# Designing an antibody Fv against an SDR family oxidoreductase

How does an antibody grip a patch that mixes proline rings and small hydrophobic groups with polar side chains and charges of both signs? Covering nonpolar surface is usually rewarded, but a polar group that gives up its water needs a new partner. That is the problem posed by this site on an SDR family NAD(P)-dependent oxidoreductase from Actinomycetes.

The target sequence, possibly one domain of the protein: MTSTSAPVLVVLGVGPGLGMSVAHRFGAEGHRVALISRSPQRHPDYLAALADKGVEAAAYVADANDSGRLRTALDAVRDRFGRIDVGYYGPAAFETAPTGDITGLDAAGAQAALDGVVPAVDFASQLLPEMRRRGSGGCCSPEG

The starting Fv: VH: EVQLQESGPSLVKPSQTLSLTCSVTGDSNKNLFYSWIRKFPGNKLEYMGYIFYDGGPFYHPSLKSRISITRDTSKNQYYLQLNSVTTEDTATYYCARGIMQYWGQGTSVTVSS VL: DIVLTQSPATLSVTPGDSVSLSCRASQSASDEVHWYQQKSHESPRLLIKYASESLSGIPSRFSGSGSGTDFTLSINSVETEDFGMYFCQQFHGDLVTFGGGTKLEIK

In silico complex, binder last:
Amino acid sequence: MTSTSAPVLVVLGVGPGLGMSVAHRFGAEGHRVALISRSPQRHPDYLAALADKGVEAAAYVADANDSGRLRTALDAVRDRFGRIDVGYYGPAAFETAPTGDITGLDAAGAQAALDGVVPAVDFASQLLPEMRRRGSGGCCSPEG
Amino acid sequence: EVQLQESGPSLVKPSQTLSLTCSVTGDSNKNLFYSWIRKFPGNKLEYMGYIFYDGGPFYHPSLKSRISITRDTSKNQYYLQLNSVTTEDTATYYCARGIMQYWGQGTSVTVSS
Amino acid sequence: DIVLTQSPATLSVTPGDSVSLSCRASQSASDEVHWYQQKSHESPRLLIKYASESLSGIPSRFSGSGSGTDFTLSINSVETEDFGMYFCQQFHGDLVTFGGGTKLEIK
Repeated sequence: MTSTSAPVLVVLGVGPGLGMSVAHRFGAEGHRVALISRSPQRHPDYLAALADKGVEAAAYVADANDSGRLRTALDAVRDRFGRIDVGYYGPAAFETAPTGDITGLDAAGAQAALDGVVPAVDFASQLLPEMRRRGSGGCCSPEG
Repeated sequence: EVQLQESGPSLVKPSQTLSLTCSVTGDSNKNLFYSWIRKFPGNKLEYMGYIFYDGGPFYHPSLKSRISITRDTSKNQYYLQLNSVTTEDTATYYCARGIMQYWGQGTSVTVSS
Repeated sequence: DIVLTQSPATLSVTPGDSVSLSCRASQSASDEVHWYQQKSHESPRLLIKYASESLSGIPSRFSGSGSGTDFTLSINSVETEDFGMYFCQQFHGDLVTFGGGTKLEIK
């Protein structure tokens, strides 16, 4: 059911892999979906795929590392859907960190991993009003 | 079928503003974006920026102080303004939609005294 | 900025030859590189998207490969209509960039 009362998932840092898999999973459970990525390039494909499954969705362009742009995108989600219930952060920085064993980790790899945490915290902090009001939902949790 | 066509002046004097229109026919999708690209003499392509059907623009930083991309969704038209042009802005200008599978025919613009 | 360097600048071939065109990115573009053909007096035409995804209406002799920093467009058995300019383009970073192009010409 894609009514105005249906819960809303925000996927920050959406890509064709895990982020879209999360979008499909929550959509199948009745969520409306807001997708946020740095580039509009894949948005038509993502929205078409969700529409094929009957999922109400919209897409927004923001870099997770730009707190002001992220706030503007989240405000647009709020204006469009009226609520945000679940936030999912697809940490692109973790995906770019060196993936070797621990003995292969260097200072550049450690810094890349830490850089991924800052946007996740910022995203969560921008969703705190919704979490406080409802006592439910959350950032980076698939159980929502 | 989707078609794009650029229109505007073929000659602009230095220091003036270049204004171009992209007219789109065919179906519209609120989640599509439209791009402006130019091709310089010597076959060098430069991406200038984009705008969503119902959203704000993004500009290449090297052009950010001089460029404006706007739209009129009721006319299904997209506009490029490039201020303070020089002879280095002489190029063929294209509009394109989405993943750039659909390009306009291009319009040649010469900046000359 | 992700700088795309195409090589060779010019490739002279006889129809029937098979060729490979190189596009190298200054930093990872993941799989978000696209290939375009532009013939004289025509607009660019998208040949390959996302490094290797084929498109309806594009002859099967065109194929793409690569990810990260090294990308290749292959043309198996070049036909006379294939002569023209070929560009790679990335849309991975904040800034969209094009390569300098490879001219495919008749030997």

All structures and outcomes here are computed, so statements about binding describe modelled interfaces that no experiment has tested. Binder residues are marked HC for the heavy chain or LC for the light chain, and unmarked residues belong to the target. Numbering runs sequentially along each chain. Each variant is built on and compared with the reference, the best design so far, initially the starting Fv.

1. What happens with HC Leu32Val/HC Tyr50His? The variant underperforms in silico. In the reference, HC Leu32 in CDR-H1 rests against Pro44, and HC Tyr50 in CDR-H2 against Pro40. The smaller replacements may cover these prolines less well, but the variant has no reliable modelled placement, so its contacts are unknown.

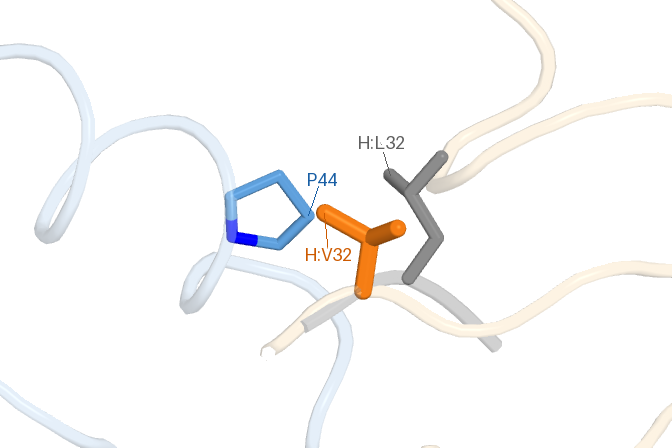
HC Leu32Val beside Pro44, with the old side chain in gray, the new one in orange and the target in blue. Each close-up shows one of several predicted models, with close polar atoms joined by dashes; only those that persist from model to model count as bonds in the text.

2. How does LC Phe91Thr/LC Asp94Arg fare in CDR-L3? It brings a large predicted loss. LC Phe91 lies against Pro40 and Gln41, with a backbone hydrogen bond to the latter, while LC Asp94 grazes Arg38. The variant's position is uncertain. Losing the ring could cost packing, and an arginine near Arg38 could be repelled, but the effects cannot be separated.

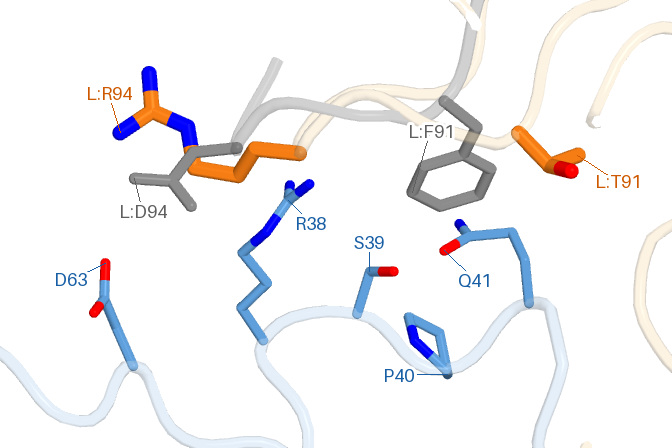
LC Phe91Thr/LC Asp94Arg with target Arg38, Pro40 and Gln41.

3. What about two amides, HC Ile99Asn/LC Asp94Asn? This variant is predicted to bind much more tightly. In CDR-H3, HC Ile99 presses on Gln41, whereas HC Asn99 lightly brushes Gln41, Pro44 and Asp45. LC Asn94 grazes Arg38 just as the aspartate does. Elsewhere, HC Asn31 trades packing on Leu47 for a hydrogen bond to Arg80, HC Phe52 reaches Tyr60, and LC Glu32 adds packing against Arg42. Gln41 loses its hydrogen bond from LC His34 and its contact with LC Tyr50. The gain may come from this wider resettling, though neither swap can claim it alone. Both are carried forward in the new reference.

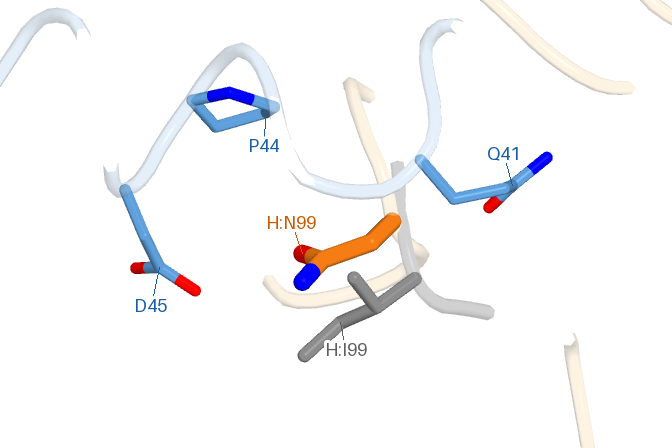
HC Ile99Asn with target Gln41, Pro44 and Asp45.

4. Where does HC Phe33Lys/LC Glu32Tyr lead? It is computed to be strongly unfavorable. HC Phe33 in CDR-H1 spans Pro40, Gln41 and Pro44, and LC Glu32 in CDR-L1 forms a salt bridge with Arg42. No dependable complex emerges for the variant. A flexible, charged lysine is probably a poor cover for prolines, and tyrosine cannot supply the lost negative charge.

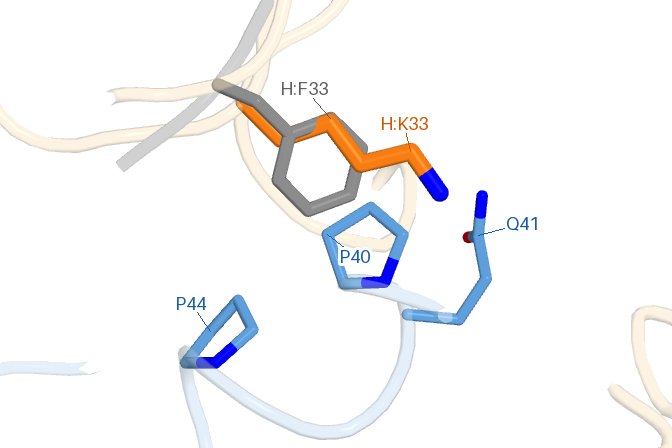
HC Phe33Lys overlaid on the reference pose, with target Pro40, Gln41 and Pro44.

5. How do the nonpolar swaps HC Phe33Ile/LC Tyr50Phe compare with the reference? They underperform in silico by a wide margin. LC Tyr50 in CDR-L2 lies against Arg42 and Asp45 and hydrogen-bonds to Asp45. Phenylalanine lacks the hydroxyl for that bond, while isoleucine lacks the flat face that HC Phe33 offers the prolines. Either could matter, and the variant cannot be placed reliably.

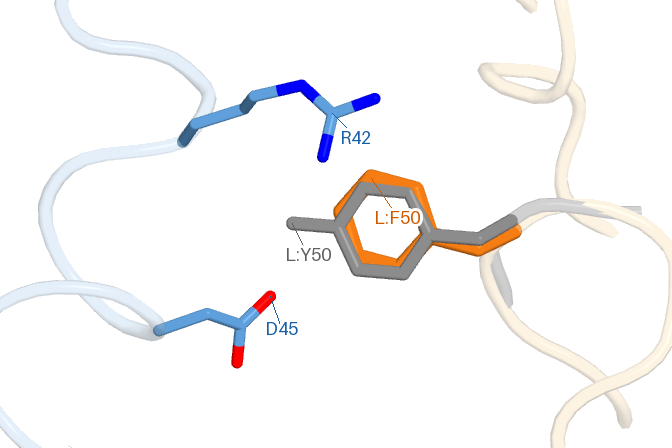
LC Tyr50Phe overlaid on the reference pose, with target Arg42 and Asp45.

6. What does LC Tyr50Ile do on its own? The Fv is predicted to bind far more weakly. Isoleucine offers neither the ring that meets Arg42 and Asp45 nor the hydroxyl that serves Asp45, and no convincing binding geometry remains. This single swap ties the loss to that position, without telling us whether ring or hydroxyl matters more.

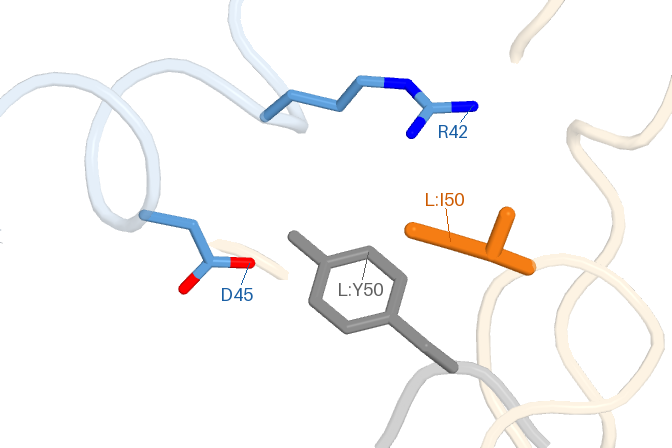
LC Tyr50Ile with target Arg42 and Asp45.

7. And LC Asp31Glu/LC Lys49Asn? The result is a large predicted loss. LC Asp31 in CDR-L1 makes a salt bridge with Arg42, and the framework residue LC Lys49 makes one with Asp45. Glutamate keeps the charge but lengthens its reach, while asparagine is shorter than lysine and neutral. Disturbed charge pairing is a plausible cause, although the new contacts are unresolved.

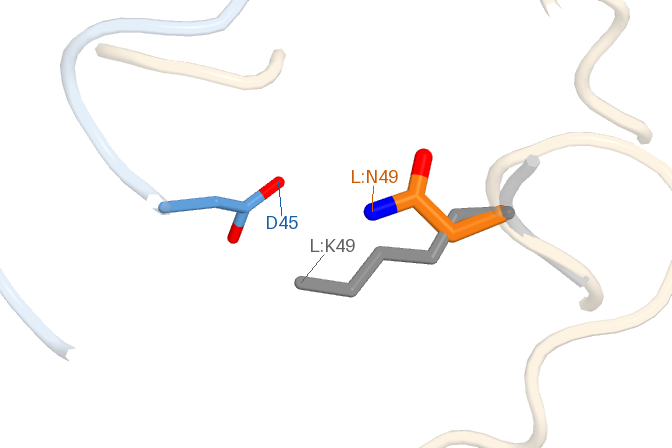
LC Lys49Asn overlaid on the reference pose, with target Asp45.

8. What follows from HC Asn99Thr, one small polar residue for another? The swap is computed to be highly unfavorable. Asparagine skims Gln41, Pro44 and Asp45, but threonine skims only Gln41, and HC Asn31 loses its hydrogen bond to Arg80. The branched side chain may seat the loop differently, though such modest contact changes hardly explain the size of the loss.

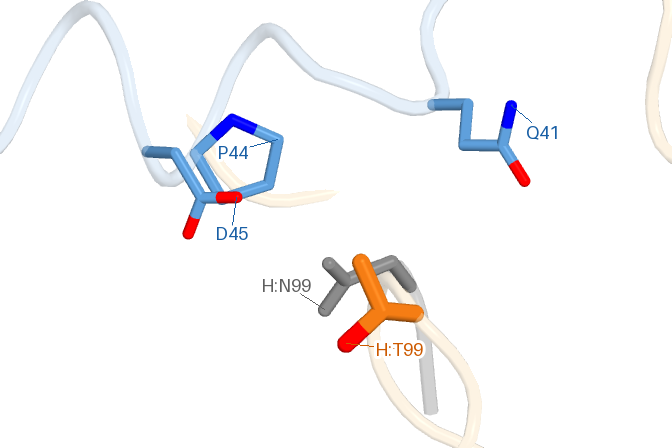
HC Asn99Thr with target Gln41, Pro44 and Asp45.

9. What if two neighbors change together, as in LC Lys49Asn/LC Tyr50Glu? Much weaker binding is predicted. In the reference both engage Asp45, by a salt bridge and a hydrogen bond respectively. The variant has no trustworthy orientation. Glutamate might in principle pair with Arg42, but it may instead be repelled by Asp45, especially with the lysine gone.

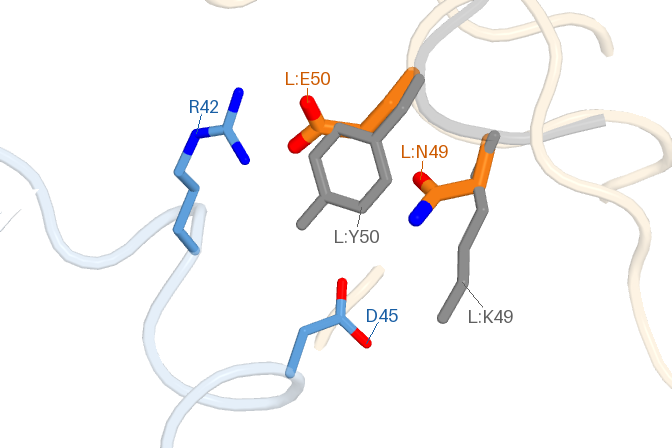
LC Lys49Asn/LC Tyr50Glu overlaid on the reference pose, with target Arg42 and Asp45.

10. How does the interface respond to HC Phe33Val/HC Tyr53Glu? The variant underperforms badly in silico. HC Tyr53 in CDR-H2 sits against Ala59 and hydrogen-bonds to its backbone. With the new arrangement uncertain, we can only infer that glutamate suits this uncharged stretch of strand poorly, or that valine is too small to span Pro40, Gln41 and Pro44.

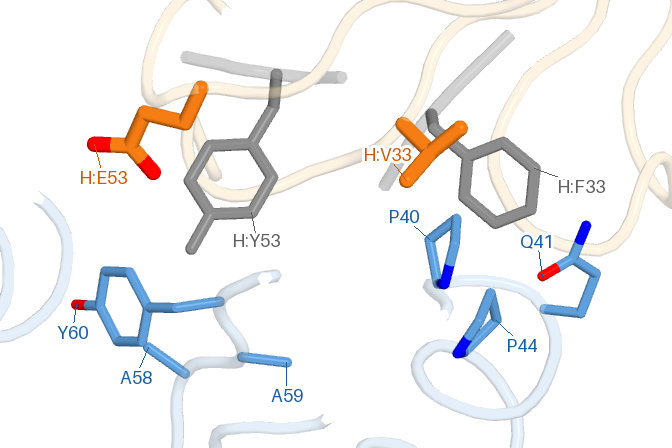
HC Phe33Val/HC Tyr53Glu with target Pro40, Gln41, Pro44 and Ala59.

11. What is the effect of LC Phe91Val alone? It gives a predicted loss. Valine still contacts Gln41, as phenylalanine does, and Ser39 gains hydrogen bonds from LC Asn94 and the backbone of LC Gly93. Meanwhile HC Asn31 returns to Leu47 and releases Arg80. The smaller side chain may shift the whole Fv, and the new bonds apparently do not repay the cost.

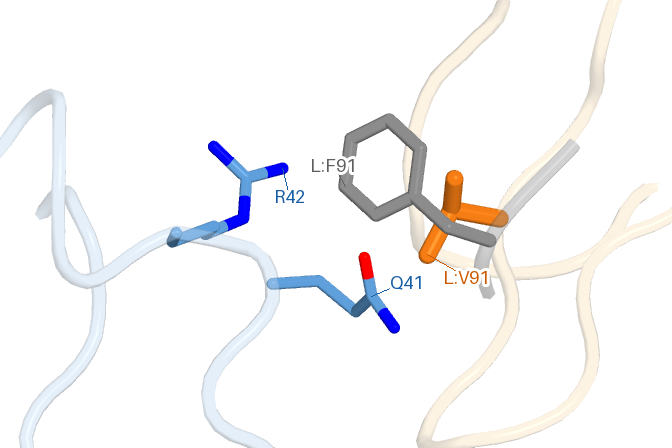
LC Phe91Val with target Gln41 and Arg42.

12. What should we expect of HC Tyr53Phe/LC Lys49Asn? The pair is computed to be very unfavorable. One swap removes the hydroxyl available to the Ala59 backbone, and the other removes the charge paired with Asp45. The variant's contacts cannot be assigned with confidence. Each variant carrying LC Lys49Asn has fared poorly, but always alongside another swap, so its own share is unknown.

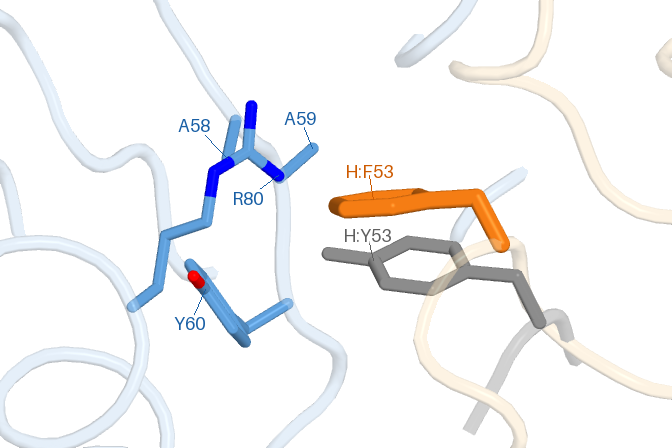
HC Tyr53Phe with target Ala58, Ala59, Tyr60 and Arg80.

13. What comes of replacing a tyrosine in each chain, HC Tyr50Ile/LC Tyr50Gln? A steep predicted loss follows. The reference sets HC Tyr50 against Pro40, and LC Tyr50 against Arg42 and Asp45, whereas the variant finds no clear seat. Glutamine can form hydrogen bonds, but neither replacement has the broad aromatic surface that these contacts may need.

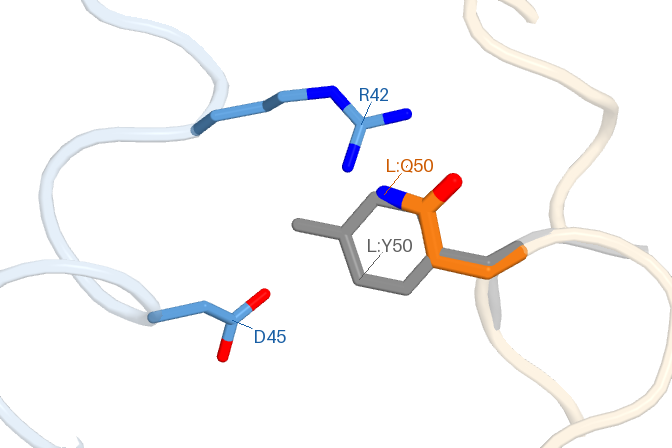
LC Tyr50Gln overlaid on the reference pose, with target Arg42 and Asp45.

14. What does HC Phe52Tyr do in CDR-H2? It outperforms the reference in silico. Phenylalanine contacts Pro40, His43, Tyr60 and Val61. Tyrosine keeps all of these, adds packing against Ala59, and hydrogen-bonds to His43 and the Ala59 backbone. The hydroxyl appears to find polar partners without sacrificing the ring's fit, and the swap is carried forward.

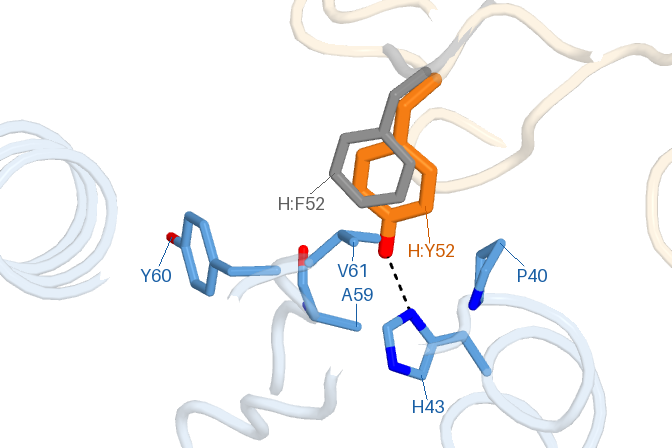
HC Phe52Tyr with target Pro40, His43, Ala59, Tyr60 and Val61.

The best design overall is HC Phe52Tyr/HC Ile99Asn/LC Asp94Asn: VH: EVQLQESGPSLVKPSQTLSLTCSVTGDSNKNLFYSWIRKFPGNKLEYMGYIYYDGGPFYHPSLKSRISITRDTSKNQYYLQLNSVTTEDTATYYCARGNMQYWGQGTSVTVSS VL: DIVLTQSPATLSVTPGDSVSLSCRASQSASDEVHWYQQKSHESPRLLIKYASESLSGIPSRFSGSGSGTDFTLSINSVETEDFGMYFCQQFHGNLVTFGGGTKLEIK

It is predicted to bind far more tightly than the starting Fv, with moderate confidence in the modelled interface. In this complex, HC Asn99 rests against Pro44 and LC Asn94 hydrogen-bonds to Arg38.

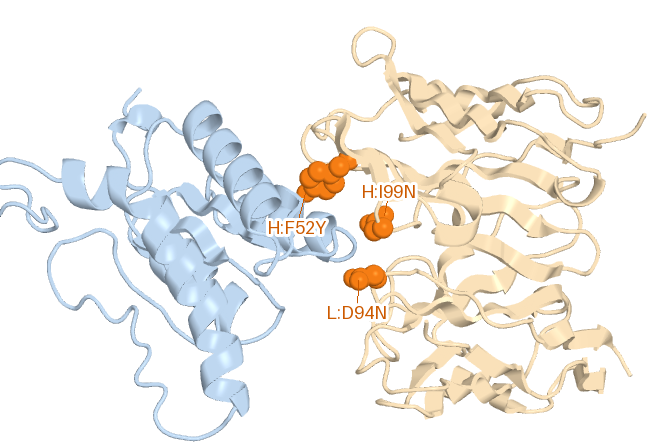
The final complex, with the target in pale blue, the binder in pale orange and the side chains that differ from the start as orange spheres.

So what does this target want from a binder? Over Pro40, Gln41 and Pro44, the predictions favor bulky, mostly aromatic cover from HC Leu32, HC Phe33, HC Tyr50 and LC Phe91. Along the strand they favor HC Tyr52 and HC Tyr53, which both hydrogen-bond to the Ala59 backbone, with HC Tyr52 also reaching His43. The charged part of the helix is matched by LC Asp31 and LC Glu32 at Arg42, LC Lys49 at Asp45, and LC Tyr50 across both. Asparagines at HC 99 and LC 94 are favored as a pair, and threonine is a poor substitute at HC 99.

The predictions disfavor shrinking the aromatic side chains, replacing them with charges, stripping bonded hydroxyls and disturbing the salt bridges. Much of that evidence comes from paired swaps, so it is most direct for keeping LC Tyr50 and LC Phe91, and for choosing asparagine at HC 99 and tyrosine at HC 52.